# Swaps in a minibinder against a Deinococcus SIMPL domain-containing protein

A helix-borne methionine, surrounded by leucines and phenylalanines, marks the site on this target, a SIMPL domain-containing protein from Deinococcus. The binder is a helical miniprotein of 71 residues. All structures and outcomes here are computed, and real binding may differ.

Target sequence: MAEYAIIERPVGVSVFGSSVQRVRPDRVILQFTVRHTDPEPRQAYARTQADARAIAAFLSEQPYLTFGQSGSDLYPQDCHRRSESGPPTYLASTKFEVRLTDLTRLESLMTALVDFQVQQFDRTAFTTTRLREVRQQVRREAVHSARQKAALYAEEAGVQLGPLLHLQDLNPDHLRRSQGHHAEPRHDDLLLRDEMSLHPHAVTVGAAVTLVYALA

Starting binder: SRRELLRRFRRFARFLRRVYRRRFPDEADEIDGLDDDEIAEYFERHPEELAAMNSVFVYLFRYFREALADS

Folding the sequences together gives this model.
Amino acid sequence: MAEYAIIERPVGVSVFGSSVQRVRPDRVILQFTVRHTDPEPRQAYARTQADARAIAAFLSEQPYLTFGQSGSDLYPQDCHRRSESGPPTYLASTKFEVRLTDLTRLESLMTALVDFQVQQFDRTAFTTTRLREVRQQVRREAVHSARQKAALYAEEAGVQLGPLLHLQDLNPDHLRRSQGHHAEPRHDDLLLRDEMSLHPHAVTVGAAVTLVYALA
Amino acid sequence: SRRELLRRFRRFARFLRRVYRRRFPDEADEIDGLDDDEIAEYFERHPEELAAMNSVFVYLFRYFREALADS
């Protein structure tokens, strides 16, 4: 088979389209760790368990959240040399994950956790229940953007836009961290920045496609 | 009330100092000796340090500042 026979057809126009929206979050996932250290392993464990029980009881009474907790872990902190001296200590810990459905309650929740002496907050994720809806909207916009671009190229080239030959979904969630990447073109950065009321925890939802149209 | 909101904000500032000292022990001198209001001013000037500790602290700090401005 001749190699150049596979060139057969850069026929048509290939266009890229993308769209991004920022959505205010309406949910948050909060992960935190209840922990104590003590030279006595039973004391580290008992204090961690007491705090975890009190926190779980409090969380169970809140209608605007759900939560889960791990079992308690216990391990020595000086399993090899850490500071080369000092008595060995034990760390007991229990992890919590809280899903909060009413962000107006986030301040009071955090205040309560501080009052419970929670000192280690691990991961926080602000999310939206509108993710599916907004993703559909940005996908439509990405396709529309690409089609308009193809139509413009055909018009300026003096040809007509034919049927769609190929569509490739460039799922930006799989672009290795959709990274509004510092290497991206400036105009894409401008589209991603809303100077008027950018919410620092806005959920960014994007879509990107490549379309190939025939030309007639 | 504004008084209660301010009390909670100052408590939050003291909590942030504790987290900061634990997370960045070599840099604790920058906030040692600050009172609760001065700590709040420090983090207002350094929101990146709030984010480095946890993004929920950025949210909560902004919540308090906006709520206090409205009261």
């Amino acid at each position: 088979m001749a190699e150049y026979a596979i060139i057969e057809r850069p026929v048509g126009v290939s266009v890229f389209g993308s769209s991004v929206q920022r959505v205010r979050p309406d949910r948050v996932i909060l992960q935190f760790t209840v922990r104590h250290t003590d030279p006595e392993p039973r004391q580290a464990y008992a204090r961690t368990q007491a705090d975890a029980r009190a926190i779980a009881a409090f969380l169970s009474e809140q209608p605007y959240l759900t939560f889960g907790q791990s079992g308690s872990d216990l391990y020595p902190q000086d399993c090899h040399r850490r500071s080369e001296s000092g008595p060995p200590t034990y760390l007991a810990s229990t992890k919590f994950e809280v899903r909060l459905t009413d962000l107006t309650r986030l301040e009071s929740l955090m205040t309560a956790l501080v009052d419970f002496q929670v000192q280690q907050f691990d991961r926080t994720a602000f999310t939206t229940t509108r993710l599916r809806e907004v993703r559909q909207q940005v996908r439509r916009e990405a396709v529309h953007s690409a089609r308009q671009k193809a139509a413009l190229y055909a018009e300026e080239a003096g040809v007509q836009l034919g049927p769609l030959l190929h569509l490739q979904d460039l799922n930006p969630d799989h672009l290795r961290r959709s990274q509004g990447h510092h290497a991206e073109p400036r105009h894409d950065d401008l589209l991603l920045r809303d100077e008027m009321s950018l919410h620092p925890h806005a959920v960014t939802v994007g879509a990107a496609v490549t379309l190939v149209y025939a030309l007639a | 009330s504004r008084r209660e909101l301010l009390r909670r904000f100052r408590r939050f500032a003291r909590f942030l100092r504790r987290v900061y000292r634990r997370r960045f022990p070599d840099e604790a001198d920058e906030i040692d000796g600050l009172d609760d209001d001065e700590i709040a001013e420090y983090f207002e000037r350094h929101p990146e340090e709030l984010a480095a500790m946890n993004s929920v602290f950025v949210y909560l700090f902004r919540y308090f500042r906006e709520a206090l401005a409205d009261s």

The methionine is target M110, covered at the start by V56, F57 and L60 of binder helix 4. From binder helix 1, R8 and R11 form salt bridges with target E107 and D115. Each variant is compared with the baseline, the best design so far.

## V56S/L60N

V56S/L60N gives a large predicted loss. Binder V56 rests against target L30, L106, M110 and T124, and L60 against E107 and M110. With both made polar, the binder cannot be placed reliably. Lost hydrophobic packing is the likely cause, though neither swap is isolated.

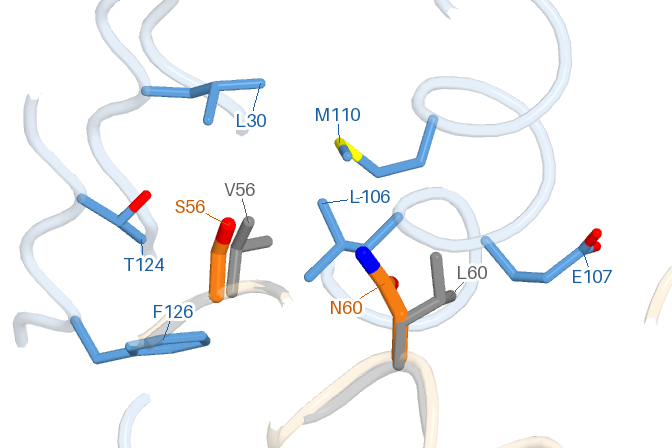
V56S/L60N laid onto the earlier pose, with old side chains gray, new ones orange and target residues, including L106, E107 and M110, blue. Only one of the repeated predictions is pictured each time, with dashes for its possible hydrogen bonds; the discussion ignores those that don't recur across predictions.

## V56Y/F57I

Predicted affinity falls sharply with V56Y/F57I, and no dependable binding mode emerges. Tyrosine may be too bulky for the valine's niche, while isoleucine may not replace the ring of binder F57 against target M110 and F121.

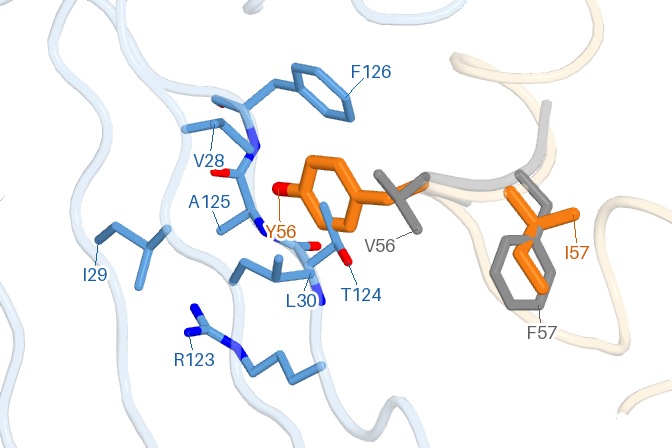
V56Y/F57I overlaid on the earlier pose, near target L30, T124 and F126.

## R8Y/N54Q

R8Y/N54Q is predicted to destabilize the complex severely. In the baseline, binder R8 pairs with target E107, and loop residue N54 hydrogen-bonds to target T124 and the F121 backbone. The variant's placement is uncertain, and either the missing charge or the longer amide could be responsible.

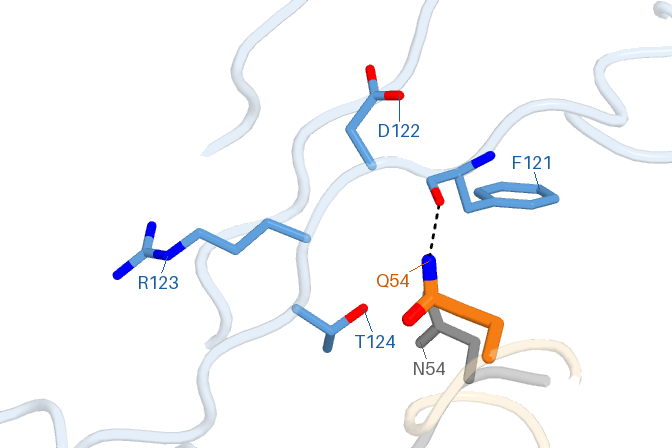
N54Q beside target F121, D122, R123 and T124.

## R11Q

R11Q leaves predicted affinity about level. The salt bridge from binder position 11 to target D115 becomes a hydrogen bond, so a neutral polar partner appears sufficient here. The baseline keeps R11.

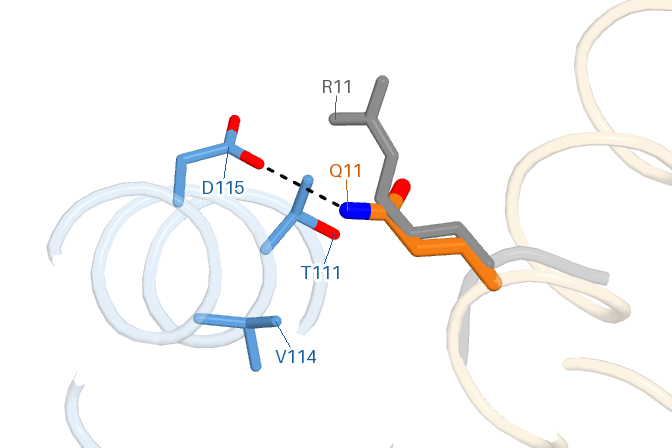
R11Q with target T111, V114 and D115.

## R62Y

The helix 4 swap R62Y brings a predicted loss. Arginine and tyrosine both lie against target P200, and binder N54 adds packing with target F121. These contacts do not explain the decline.

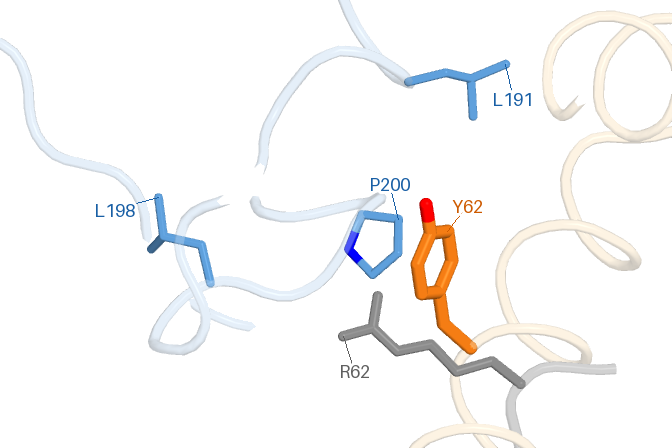
R62Y near target L191, L198 and P200.

## V56A

With V56A, predicted affinity falls steeply, and the binder has no well-defined position. Alanine stays nonpolar but lacks the branches with which valine reaches target L30, L106 and M110. This single swap suggests that filling that space matters.

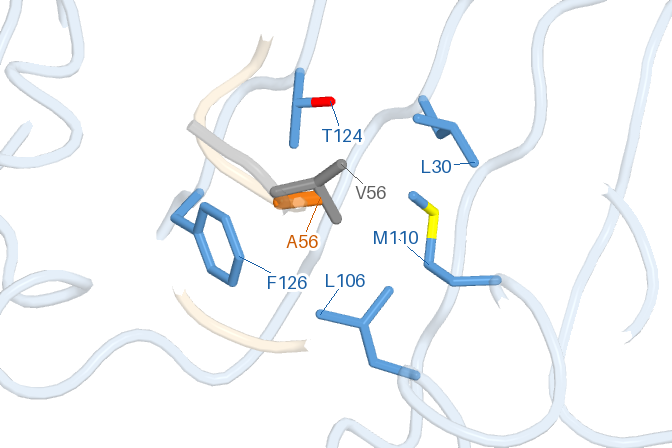
V56A among target L30, L106, M110, T124 and F126.

## Y63N

Y63N is predicted to stabilize the complex and enters the baseline. On helix 4, the tyrosine leans on target E107, whereas asparagine touches and hydrogen-bonds to target H199.

The pose shifts as well. Binder R18 takes over the D115 salt bridge from R11, V19 meets target V114, and F15 trades target F121 for T111. Binder N54 loses its bond to the F121 backbone. The gain may owe as much to this reseating as to the new hydrogen bond.

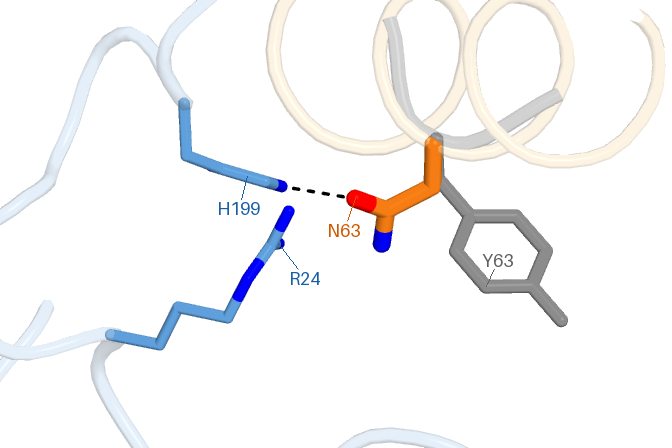
Y63N with target R24 and H199, the old binder laid onto the new pose.

## S55G

S55G produces a predicted loss. On helix 4, the serine only grazes target T124 and H201, while glycine bonds to H201 through its backbone. Helix 1 reverts toward its starting contacts: R11 regains target D115, and R18 and V19 lose their new partners. That reversal, or glycine's flexibility, may outweigh the added bond.

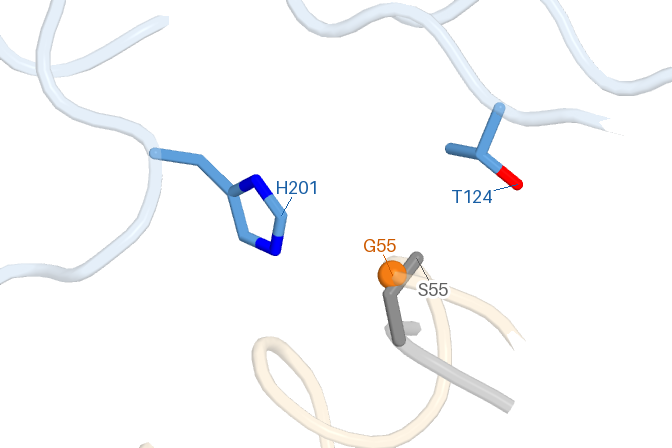
S55G next to target T124 and H201.

## E48K/N54D

Predicted affinity falls for E48K/N54D. Binder position 48, on helix 3, makes no lasting target contact in either form. D54 keeps the packing against target F121 and adds hydrogen bonds to T124 and the R123 backbone. However, the pose moves, and binder F15, R18 and V19 lose target T111, D115 and V114, respectively. The extra loop bonds may come at the expense of helix 1.

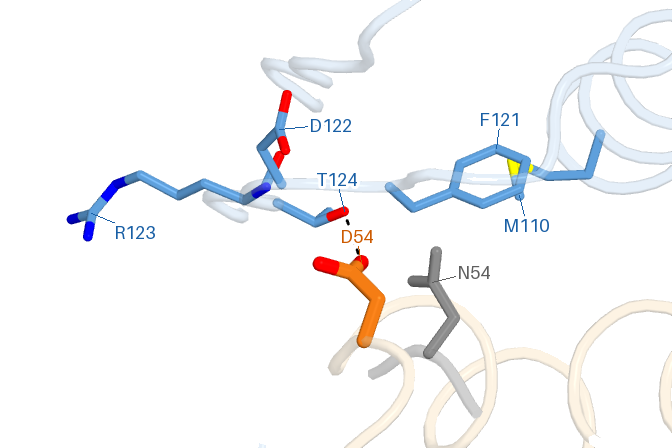
N54D with target M110 and the strand from F121 to T124.

## R8H/R62V

A large predicted loss follows R8H/R62V, leaving no trustworthy pose. In the baseline, binder R8 pairs with target E107, and R62 now hydrogen-bonds to the backbone of target M196 and L198. Histidine is shorter and mostly neutral, and valine's side chain cannot hydrogen-bond, so either swap could be costly.

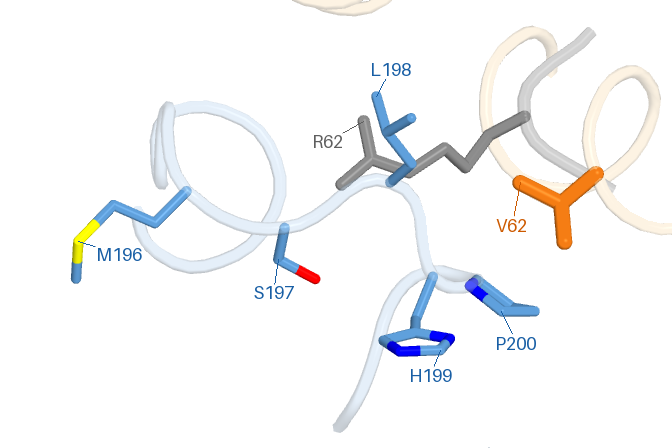
R62V beside target residues M196 through P200.

## F15L/R62Y

F15L/R62Y yields a predicted gain, and both swaps join Y63N in the baseline. On helix 1, leucine preserves the packing against target T111 and V114. Binder Y62 lies along target L198, H199 and P200 and hydrogen-bonds to the L198 and H199 backbone, while binder R22 loses its packing with target Q119.

R62Y alone is unfavorable in the starting design, where the ring meets only P200. The shift accompanying Y63N may let it fit better, but its contribution cannot be separated from that of F15L.

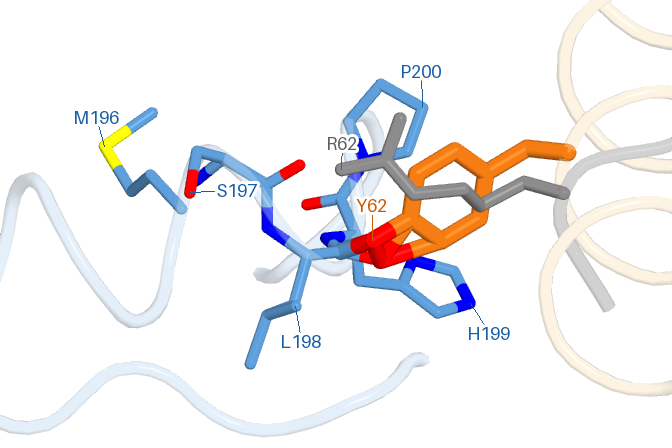
R62Y with target M196, S197, L198, H199 and P200.

## S55G on the F15L/R62Y/Y63N baseline

Here S55G makes no appreciable difference to predicted affinity, and serine stays. Binder S55 already has the backbone hydrogen bond to target H201, and glycine retains it. Helix 1 contacts hold this time, which suggests that the earlier loss reflects their rearrangement more than the missing hydroxyl.

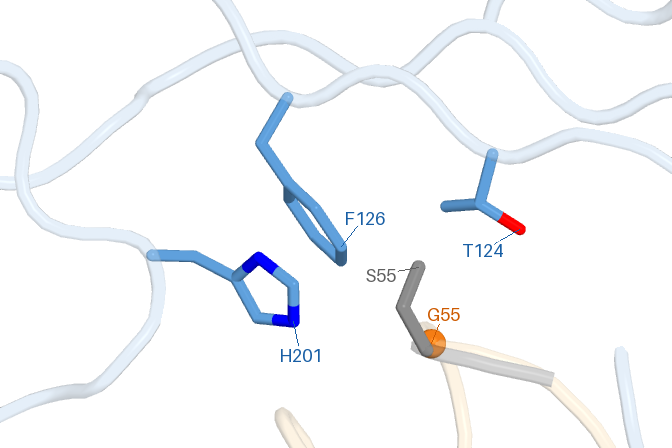
S55G near target T124, F126 and H201.

## L15R

L15R is predicted to destabilize the complex. Arginine still contacts target T111 and V114 and adds a salt bridge to D115, but binder R22 loses its hydrogen bond to the V114 backbone. With binder R18 already paired to D115, another charge may not repay the cost of partial burial.

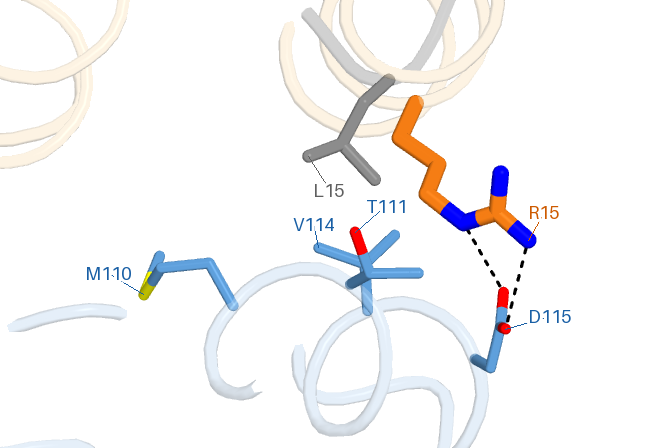
L15R facing target M110, T111, V114 and D115.

## V56L/Y62F

V56L/Y62F carries a large predicted loss. Binder L56 reaches beyond target L106 and M110 to V28, L30, T124 and F126, while binder N54 and R22 lose hydrogen bonds to T124 and V114. Lacking the hydroxyl, F62 gives up the bonds to the target backbone and touches only P200. Crowding at 56 and lost anchoring at 62 are both plausible causes.

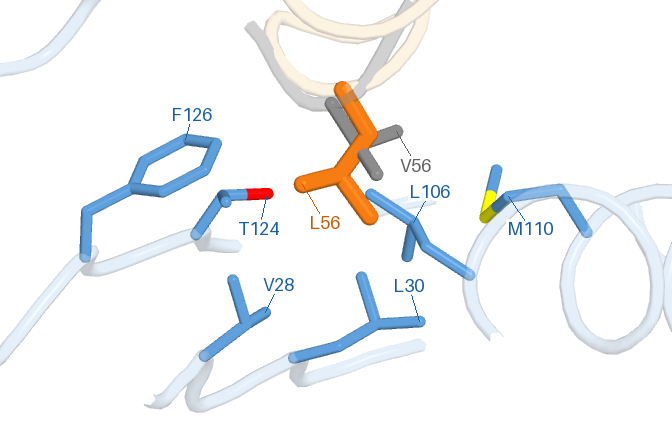
V56L among target V28, L30, L106, M110, T124 and F126.

## N54G/N63R

Predicted affinity holds roughly steady with N54G/N63R, and the baseline stands. Glycine drops the hydrogen bonds to target D122 and T124 and merely brushes F121. Binder N63, by now only in light contact with target R24 and H199, becomes a positive charge near R24. New contacts may compensate: binder V56 meets target L30 and bonds to T124 through its backbone, and binder R22 regains target Q119.

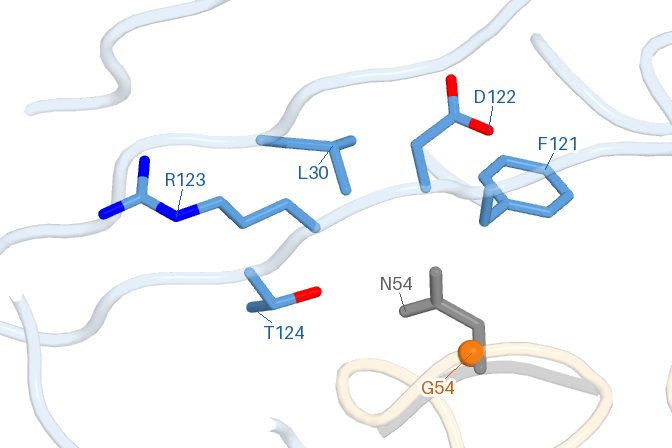
N54G with target L30, F121, D122, R123 and T124.

## The resulting design and what the target wants

The best design carries F15L/R62Y/Y63N, a large predicted gain over the start, with a confidently modelled interface.

Final binder: SRRELLRRFRRFARLLRRVYRRRFPDEADEIDGLDDDEIAEYFERHPEELAAMNSVFVYLFYNFREALADS

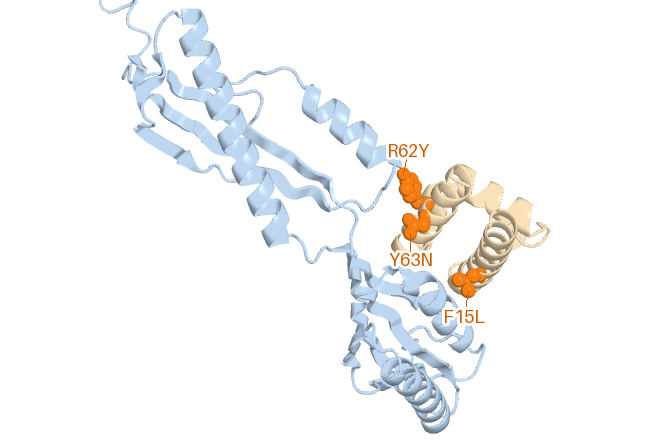
The whole final complex, target pale blue and binder pale orange, with the side chains changed by F15L/R62Y/Y63N as orange spheres.

The predictions favor a hydrophobic face on binder helix 4, with V56, F57, Y59 and L60 covering target L106, M110, F121 and F126. Position 56 appears to need valine's size. Alanine alone causes a large predicted loss, as do serine, leucine and tyrosine alongside other swaps.

Toward target L198, H199 and P200, the favored combination has tyrosine at binder position 62, bonding to backbone, and asparagine in place of tyrosine at 63. Y62 is favored only in the company of L15 and N63, and pairs that put valine or phenylalanine there fare much worse.

On binder helix 1, the favored pattern is a nonpolar residue at 15, with arginine best avoided there, V19 against target V114, R8 and R18 opposite target E107 and D115, and R22 bonding to target backbone. Positions 11, 54 and 55 tolerate some swaps, depending on context. Added contacts tend to bring no predicted gain when they displace the ones that seat these helices.